The surface covered by this nanobody is mostly helical, with a hydrophobic patch bordered by polar and charged side chains. It belongs to a Spo0E family sporulation regulatory protein-aspartic acid phosphatase from Metabacillus. All structures and binding effects described here come from computational prediction, not from experiment.

Target sequence: MNSSISRYSNEKTELINRISSHKNELIAIGLAKGLNHPLTISQSQKLDKLILQYQKLMGMDHETSDQ

Starting nanobody: QVQLVESGGGLVQAGGSLRLSCAASESISNYDVVGWFRQAPGPEREFVATIFTDTGVLYYRNSVKGRFTISRDNAKNTVYLQMNNMKPEDTAVYYCAALRVLLGRRTRFKWYWGQGTQVTVSS

A model of the two together, with the target as the first chain:
Amino acid sequence: MNSSISRYSNEKTELINRISSHKNELIAIGLAKGLNHPLTISQSQKLDKLILQYQKLMGMDHETSDQ
Amino acid sequence: QVQLVESGGGLVQAGGSLRLSCAASESISNYDVVGWFRQAPGPEREFVATIFTDTGVLYYRNSVKGRFTISRDNAKNTVYLQMNNMKPEDTAVYYCAALRVLLGRRTRFKWYWGQGTQVTVSS
Repeated sequence: MNSSISRYSNEKTELINRISSHKNELIAIGLAKGLNHPLTISQSQKLDKLILQYQKLMGMDHETSDQ
Repeated sequence: QVQLVESGGGLVQAGGSLRLSCAASESISNYDVVGWFRQAPGPEREFVATIFTDTGVLYYRNSVKGRFTISRDNAKNTVYLQMNNMKPEDTAVYYCAALRVLLGRRTRFKWYWGQGTQVTVSS
């Protein structure tokens, strides 16, 4: 009956886990390479994209042109 | 914001051991990483050992692996650094640190620091 709610909950959980994993990887790279290293910057940008996906799923995305 | 208070620093002979404690004013699980950094005269502050609070994964600077052990006691909101087989190059001010990764349009790192405790290793 509520397969759409179950799928939504699974998508949310999967995004949370991916965000957590990428966050931990970003921290580890930053500790090893420094904050200004290209790998650290690249990983930070990947995390920013995952956060945007999460915000859109939760209806928290705010459309602004300030960035 | 979390307050972090270090203790346990002092003077130790080379080859000796010392244990640092860091008392946090709130749950350390509220932060993404907790751990220890150090600063000797001249060089910038460097990481020593960290705990990833969600996974429990430990991360060490290569020069301290096998000699230093980081641990935590969640009930006491306390992080420890056991330092064994100490060397003169371990001489530094040791800082307890907590990291919160601020998520949003751009990912940002927010660091919280204690006041530091002096560790001196005599030859």

Residues are numbered sequentially along each chain, not by an antibody scheme. In the starting design, which is the first lead, the binder's Val33, Phe52, Leu99 and Val101 surround target Ile27, while its Phe37, Phe47 and Tyr59 cover target Leu31. Binder Asp32 forms a salt bridge with target Lys23, and binder Asp54 hydrogen-bonds to target Ser20 and Asn24. The CDR3 loop also reaches target Leu26, Leu35, Leu47, Asp48 and Ile51. Every swap is made in the binder, and each mutant is compared with the current lead.

The Thr107Pro mutant is predicted to bind worse. In CDR3, Thr107 rests against target Leu47 and hydrogen-bonds to Asp48 through both side chain and backbone. Proline has neither a hydroxyl nor a backbone NH, which may be costly in this setting, and the mutant cannot be placed reliably on the target.

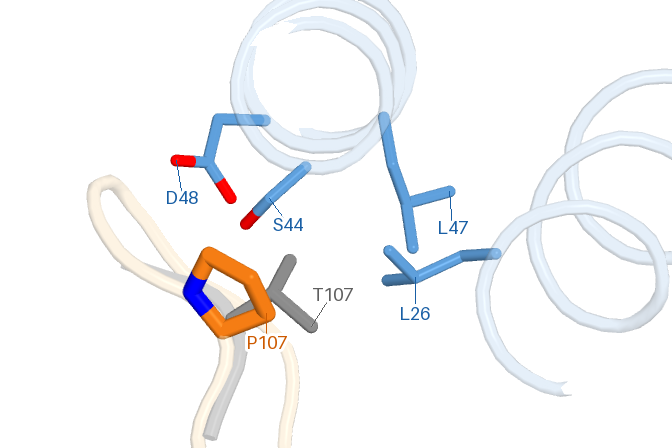
Thr107Pro is overlaid on the earlier pose near target Leu26, Ser44, Leu47 and Asp48, with the old side chain gray, the new one orange and target residues blue. The close-ups each come from a single predicted structure, whose polar contacts are dashed; only those that persist from model to model count as bonds in the text.

Arg106Lys is predicted to be tolerated. Both side chains are positive, and both only graze target Asp48 from CDR3. Binder Thr50 gains a contact with target Leu31, without evident benefit, and the lead is unchanged.

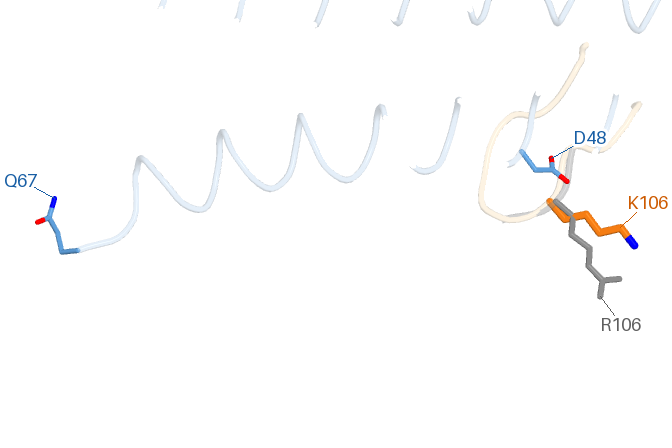
Arg106Lys is shown with target Asp48 and Gln67.

Together, Phe52Tyr and Arg105Ser are predicted to diminish binding. Phe52 in CDR2 lies against target Asn24 and Ile27, whereas Arg105 in CDR3 only skims Asp48, Asp66 and Gln67. An added hydroxyl on the closely packed ring is a plausible cause, but the swaps are not separated and the mutant's position is uncertain.

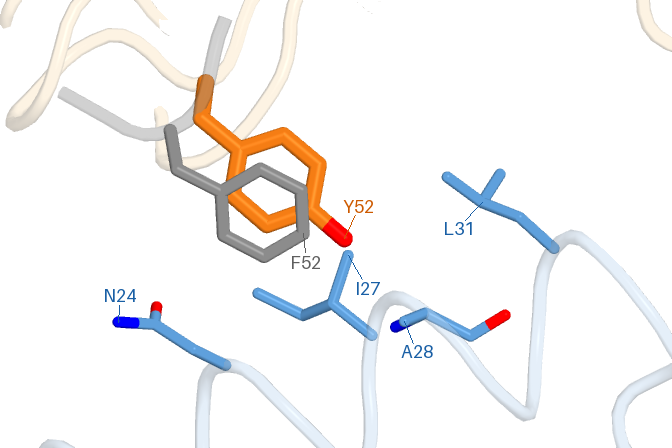
Phe52Tyr is shown with target Asn24, Ile27, Ala28 and Leu31.

Val101Asn is expected to be a weaker binder. Val101 in CDR3 sits against target Lys23 and Ile27, and no dependable pose emerges once it is replaced. A polar amide is probably a poor partner for the isoleucine and the hydrocarbon part of the lysine.

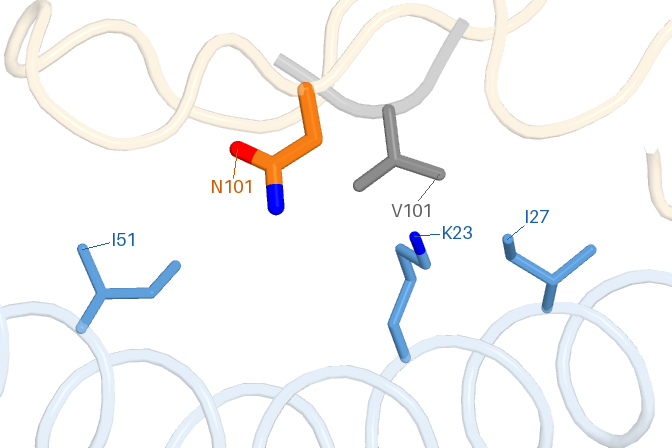
Val101Asn is shown with target Lys23, Ile27 and Ile51.

The combination of Leu102Ser and Thr107Arg is predicted to be damaging. Leu102 in CDR3 has no consistent target contact, while Thr107 engages Leu47 and Asp48. Arginine could in principle pair with that aspartate, but it is much longer than threonine, and the prediction settles on no clear arrangement. Either swap could be responsible.

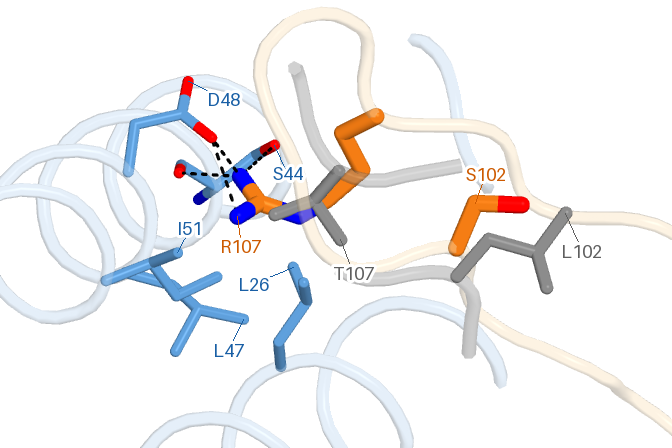
Thr107Arg and Leu102Ser are shown with target Leu26, Ser44, Leu47, Asp48 and Ile51.

With Leu99Val, the nanobody is predicted to bind worse. Leu99 in CDR3 contacts target Ile27. Valine is also hydrophobic but is shorter, so it may fail to reach its partner, although the mutant's pose is too uncertain to confirm this.

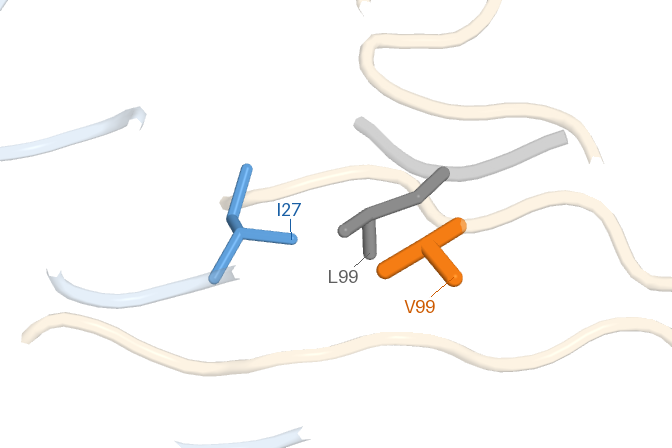
Leu99Val is shown with target Ile27.

Pairing Leu99Lys with Thr107Tyr is predicted to diminish binding. One swap brings a charge to the hydrophobic contact with target Ile27, and the other puts a large ring where threonine meets Leu47 and Asp48. Both could be unfavorable, and the binder has no well-defined placement.

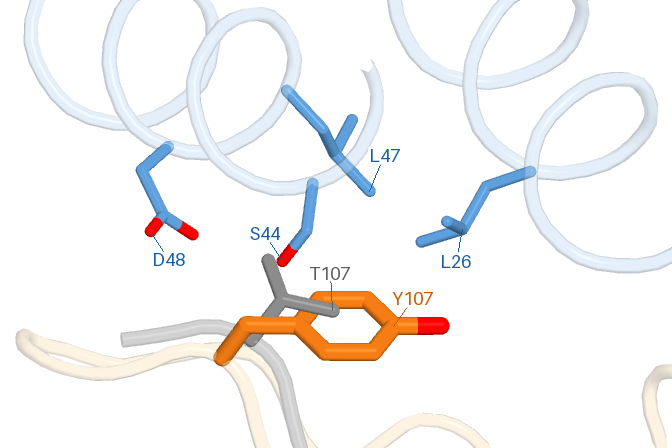
Thr107Tyr is overlaid on the earlier pose near target Leu26, Ser44, Leu47 and Asp48.

The mutant carrying Thr55Ser and Leu103Phe is expected to be a weaker binder. Thr55 in CDR2 only brushes target Asn24, while Leu103 in CDR3 nestles against Leu47 and Ile51. A rigid aromatic ring may fit that aliphatic surface less well, but with two swaps and an unresolved pose the cause remains open.

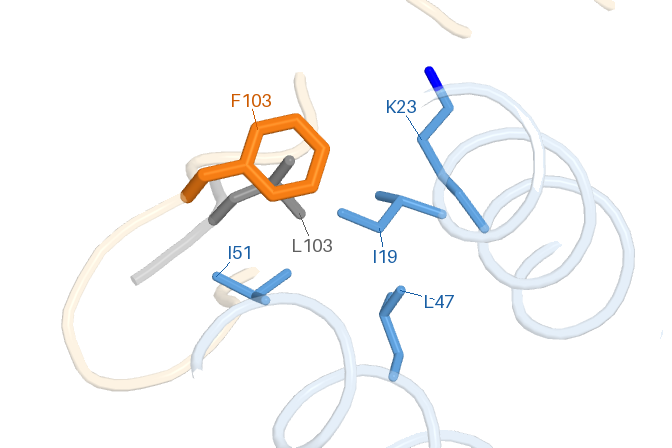
Leu103Phe is shown with target Ile19, Lys23, Leu47 and Ile51.

Arg105Ala leaves predicted binding essentially unchanged. Faint contacts with target Asp66 and Gln67 disappear, and a slight one with Asp48 remains. The arginine therefore seems to contribute little, which casts more suspicion on Phe52Tyr in the earlier pair. The starting design remains the lead.

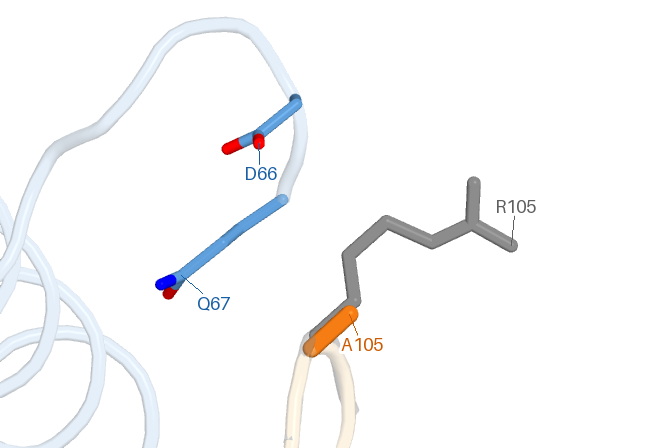
Arg105Ala is shown with target Asp66 and Gln67.

Asp54Leu and Tyr59Phe, both in CDR2, are jointly predicted to be damaging. Leucine cannot reproduce the hydrogen bonds from Asp54 to target Ser20 and Asn24, whereas phenylalanine keeps the ring that Tyr59 lays on Leu31. The lost polar bonds are the likelier cause, though neither swap is tested alone and the mutant's docking is unreliable.

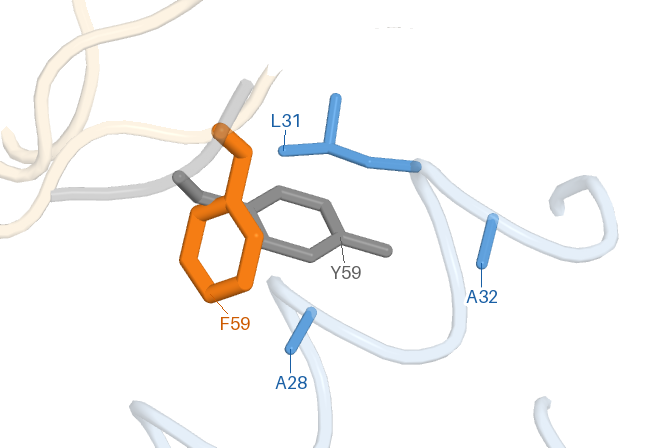
Tyr59Phe is shown with target Ala28, Leu31 and Ala32.

Trp111Phe is predicted to boost binding. The CDR3 tryptophan has no steady contact with the target, while the smaller phenylalanine lightly touches Leu35. Binder Thr50 also meets target Leu31, but it does so in the neutral Arg106Lys mutant too, so the contacts explain little of the gain. This mutant becomes the current lead.

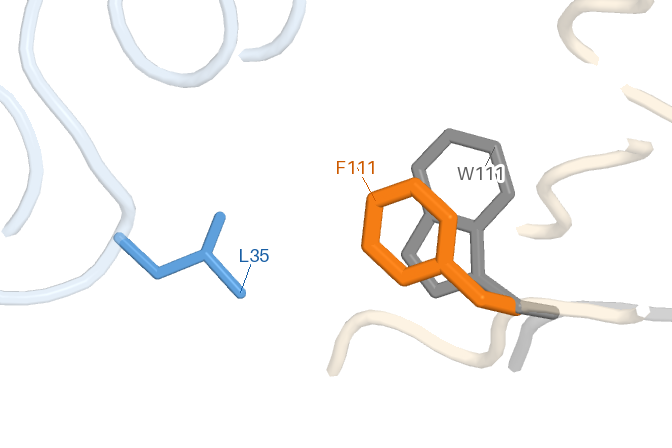
Trp111Phe is shown with target Leu35.

With Arg106His and Thr107Met, the nanobody is predicted to bind far worse. Histidine largely removes a positive charge at the fringe of target Asp48, and methionine lacks the hydroxyl that threonine offers to the same residue. No credible pose is obtained, and the loss cannot be divided between the swaps.

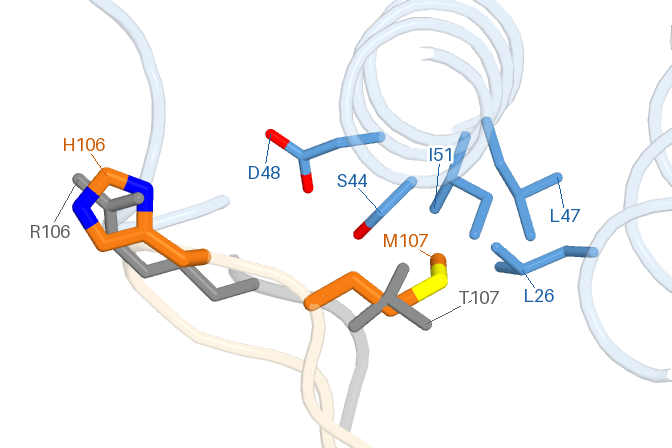
Thr107Met and Arg106His are shown with target Leu26, Ser44, Leu47, Asp48 and Ile51.

Val101Thr is predicted to diminish binding. Threonine keeps the contact with target Lys23 but loses the one with Ile27. Because it has nearly the shape of valine, with a hydroxyl in place of a methyl, this result and Val101Asn together suggest that the position needs a nonpolar side chain.

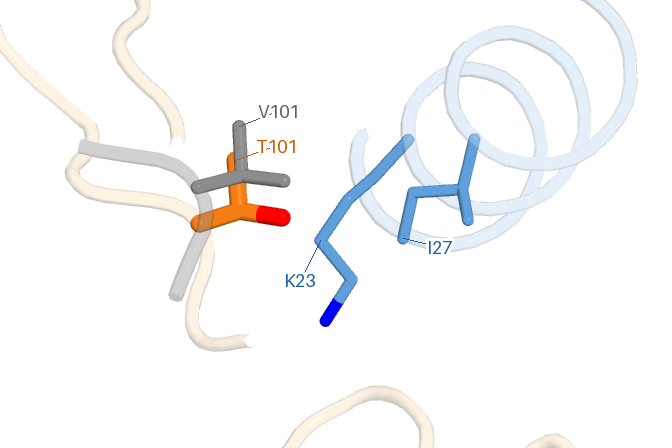
Val101Thr is shown with target Lys23 and Ile27.

The Tyr31Phe mutant is expected to be a weaker binder. Neither ring at this CDR1 position makes lasting contact with the target, so the interface does not explain the result. The hydroxyl may matter within the nanobody itself.

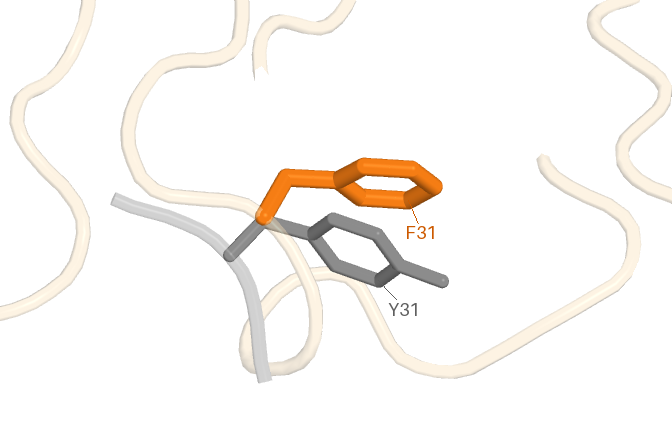
Tyr31Phe is shown with no target residue close enough to draw.

Ile28Thr is predicted to be advantageous. This CDR1 position also stays clear of the target before and after the swap. A smaller, more polar residue might favor a useful loop conformation, but the contacts offer no evidence. The swap joins Trp111Phe in the current lead.

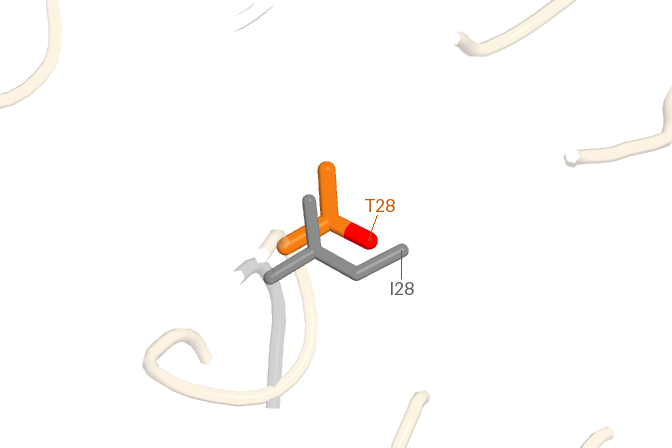
Ile28Thr is shown with no target residue near enough to include.

Gly104Asn with Arg106Lys is predicted to be tolerated. In CDR3, Asn104 keeps the glycine's slight contacts with target Ile51 and Gln55, but both swapped positions lose touch with Asp48. Binder Thr107 loses its hydrogen bonds to Asp48, and binder Leu103 leaves target Leu47. In apparent compensation, binder Arg108 lies against target Leu26 and Leu47 and hydrogen-bonds to Ser44. The loop thus seems to have more than one workable arrangement, and the lead stays as it is.

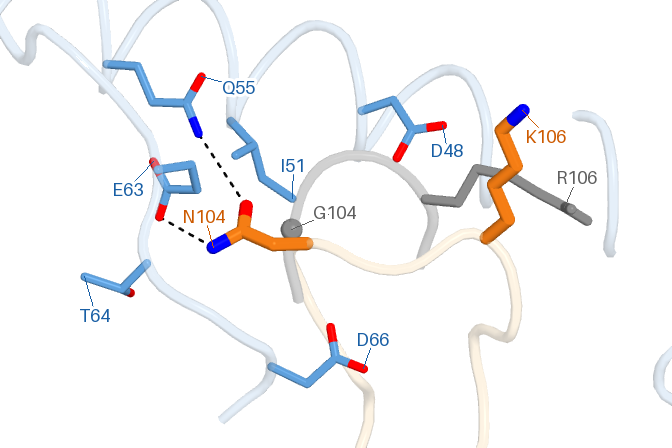
Gly104Asn and Arg106Lys are shown with target Asp48, Ile51, Gln55, Glu63, Thr64 and Asp66.

Arg108Glu makes no appreciable difference to predicted binding. In the current lead this CDR3 arginine has no stable target contact, and glutamate makes none either, which probably explains why reversing the charge matters so little. The swap is not kept.

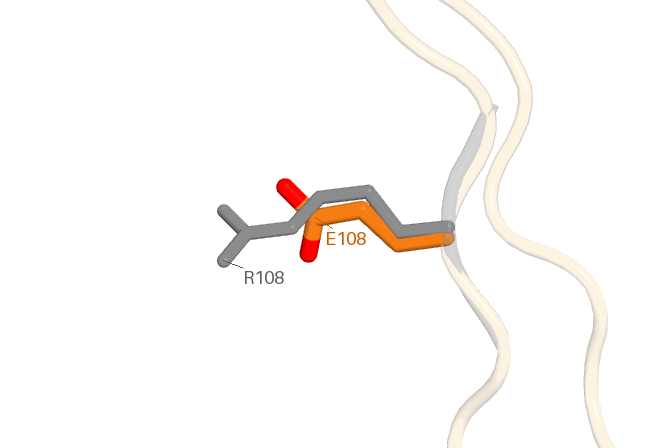
Arg108Glu is shown with no target residue within drawing range.

The mutant combining Val33Gly and Thr107Pro is predicted to bind better, and it becomes the lead. Glycine gives up the CDR1 contact with target Ile27, and the binder shifts. Pro107 trades the threonine's contacts with target Leu47 and Asp48 for packing against Leu26, Leu35 and Ser44, a largely nonpolar site suited to its ring. Binder Thr55 gains a hydrogen bond to target Asn24, and binder Phe109 gains contacts with target Gly30 and Leu31. Meanwhile, binder Thr50 and Tyr59 leave target Leu31, and binder Leu103 leaves Ile51. Since Thr107Pro alone is predicted to harm the starting design, its effect appears to depend on context. Removing the valine may make room for the shift, but Val33Gly is not tested alone, and Ile28Thr and Trp111Phe are now present too.

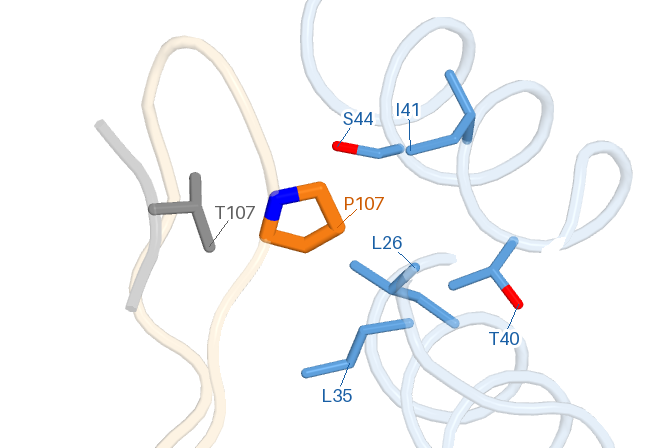
Thr107Pro is shown with the old binder overlaid on the new pose, near target Leu26, Leu35, Thr40, Ile41 and Ser44.

This mutant, carrying Ile28Thr, Val33Gly, Thr107Pro and Trp111Phe, is the best design overall. It is predicted to bind far better than the starting nanobody, although confidence in its modelled interface is only moderate.

Final nanobody: QVQLVESGGGLVQAGGSLRLSCAASESTSNYDGVGWFRQAPGPEREFVATIFTDTGVLYYRNSVKGRFTISRDNAKNTVYLQMNNMKPEDTAVYYCAALRVLLGRRPRFKFYWGQGTQVTVSS

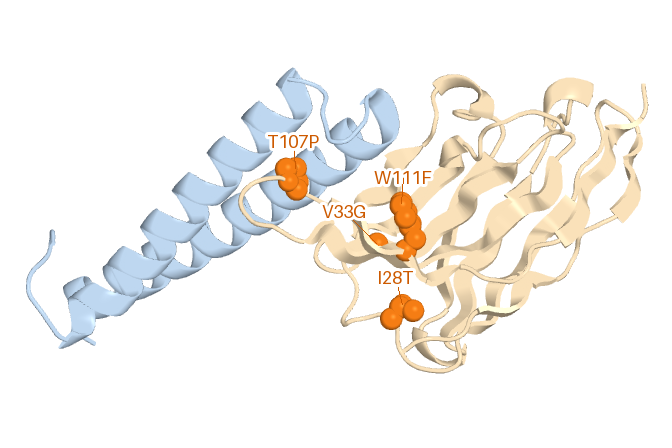
The final complex is shown with the target pale blue, the binder pale orange and the side chains that differ from the start as orange spheres.

The predictions favor a binder that covers the target's hydrophobic patch with closely fitted nonpolar side chains. Target Ile27 is central, met by binder Phe52, Leu99, Val101 and Phe109, and the single swaps support leucine at 99 and valine at 101 most directly. Binder Phe37, Phe47 and Phe109 cover target Leu31, binder Tyr59 rests on Ala28, and binder Leu103 on Leu47. At the polar edge, the favored design presents the acidic Asp32 and Asp54 to target Lys23, with Asp54 and Thr55 supplying hydrogen bonds around target Ser20 and Asn24.

At binder position 107, the predictions favor proline against target Leu26, Leu35 and Ser44 when it accompanies Gly33, Thr28 and Phe111, and in that setting hydrogen bonds to target Asp48 are dispensable. The arginines at binder positions 105, 106 and 108 each accept at least one substitution. The predictions disfavor polar residues at 101, a shorter side chain at 99 and removal of the Tyr31 hydroxyl. Less certainly, since the evidence comes from paired swaps, they also argue against tyrosine at 52, leucine at 54, phenylalanine at 103 and long or bulky side chains at 107.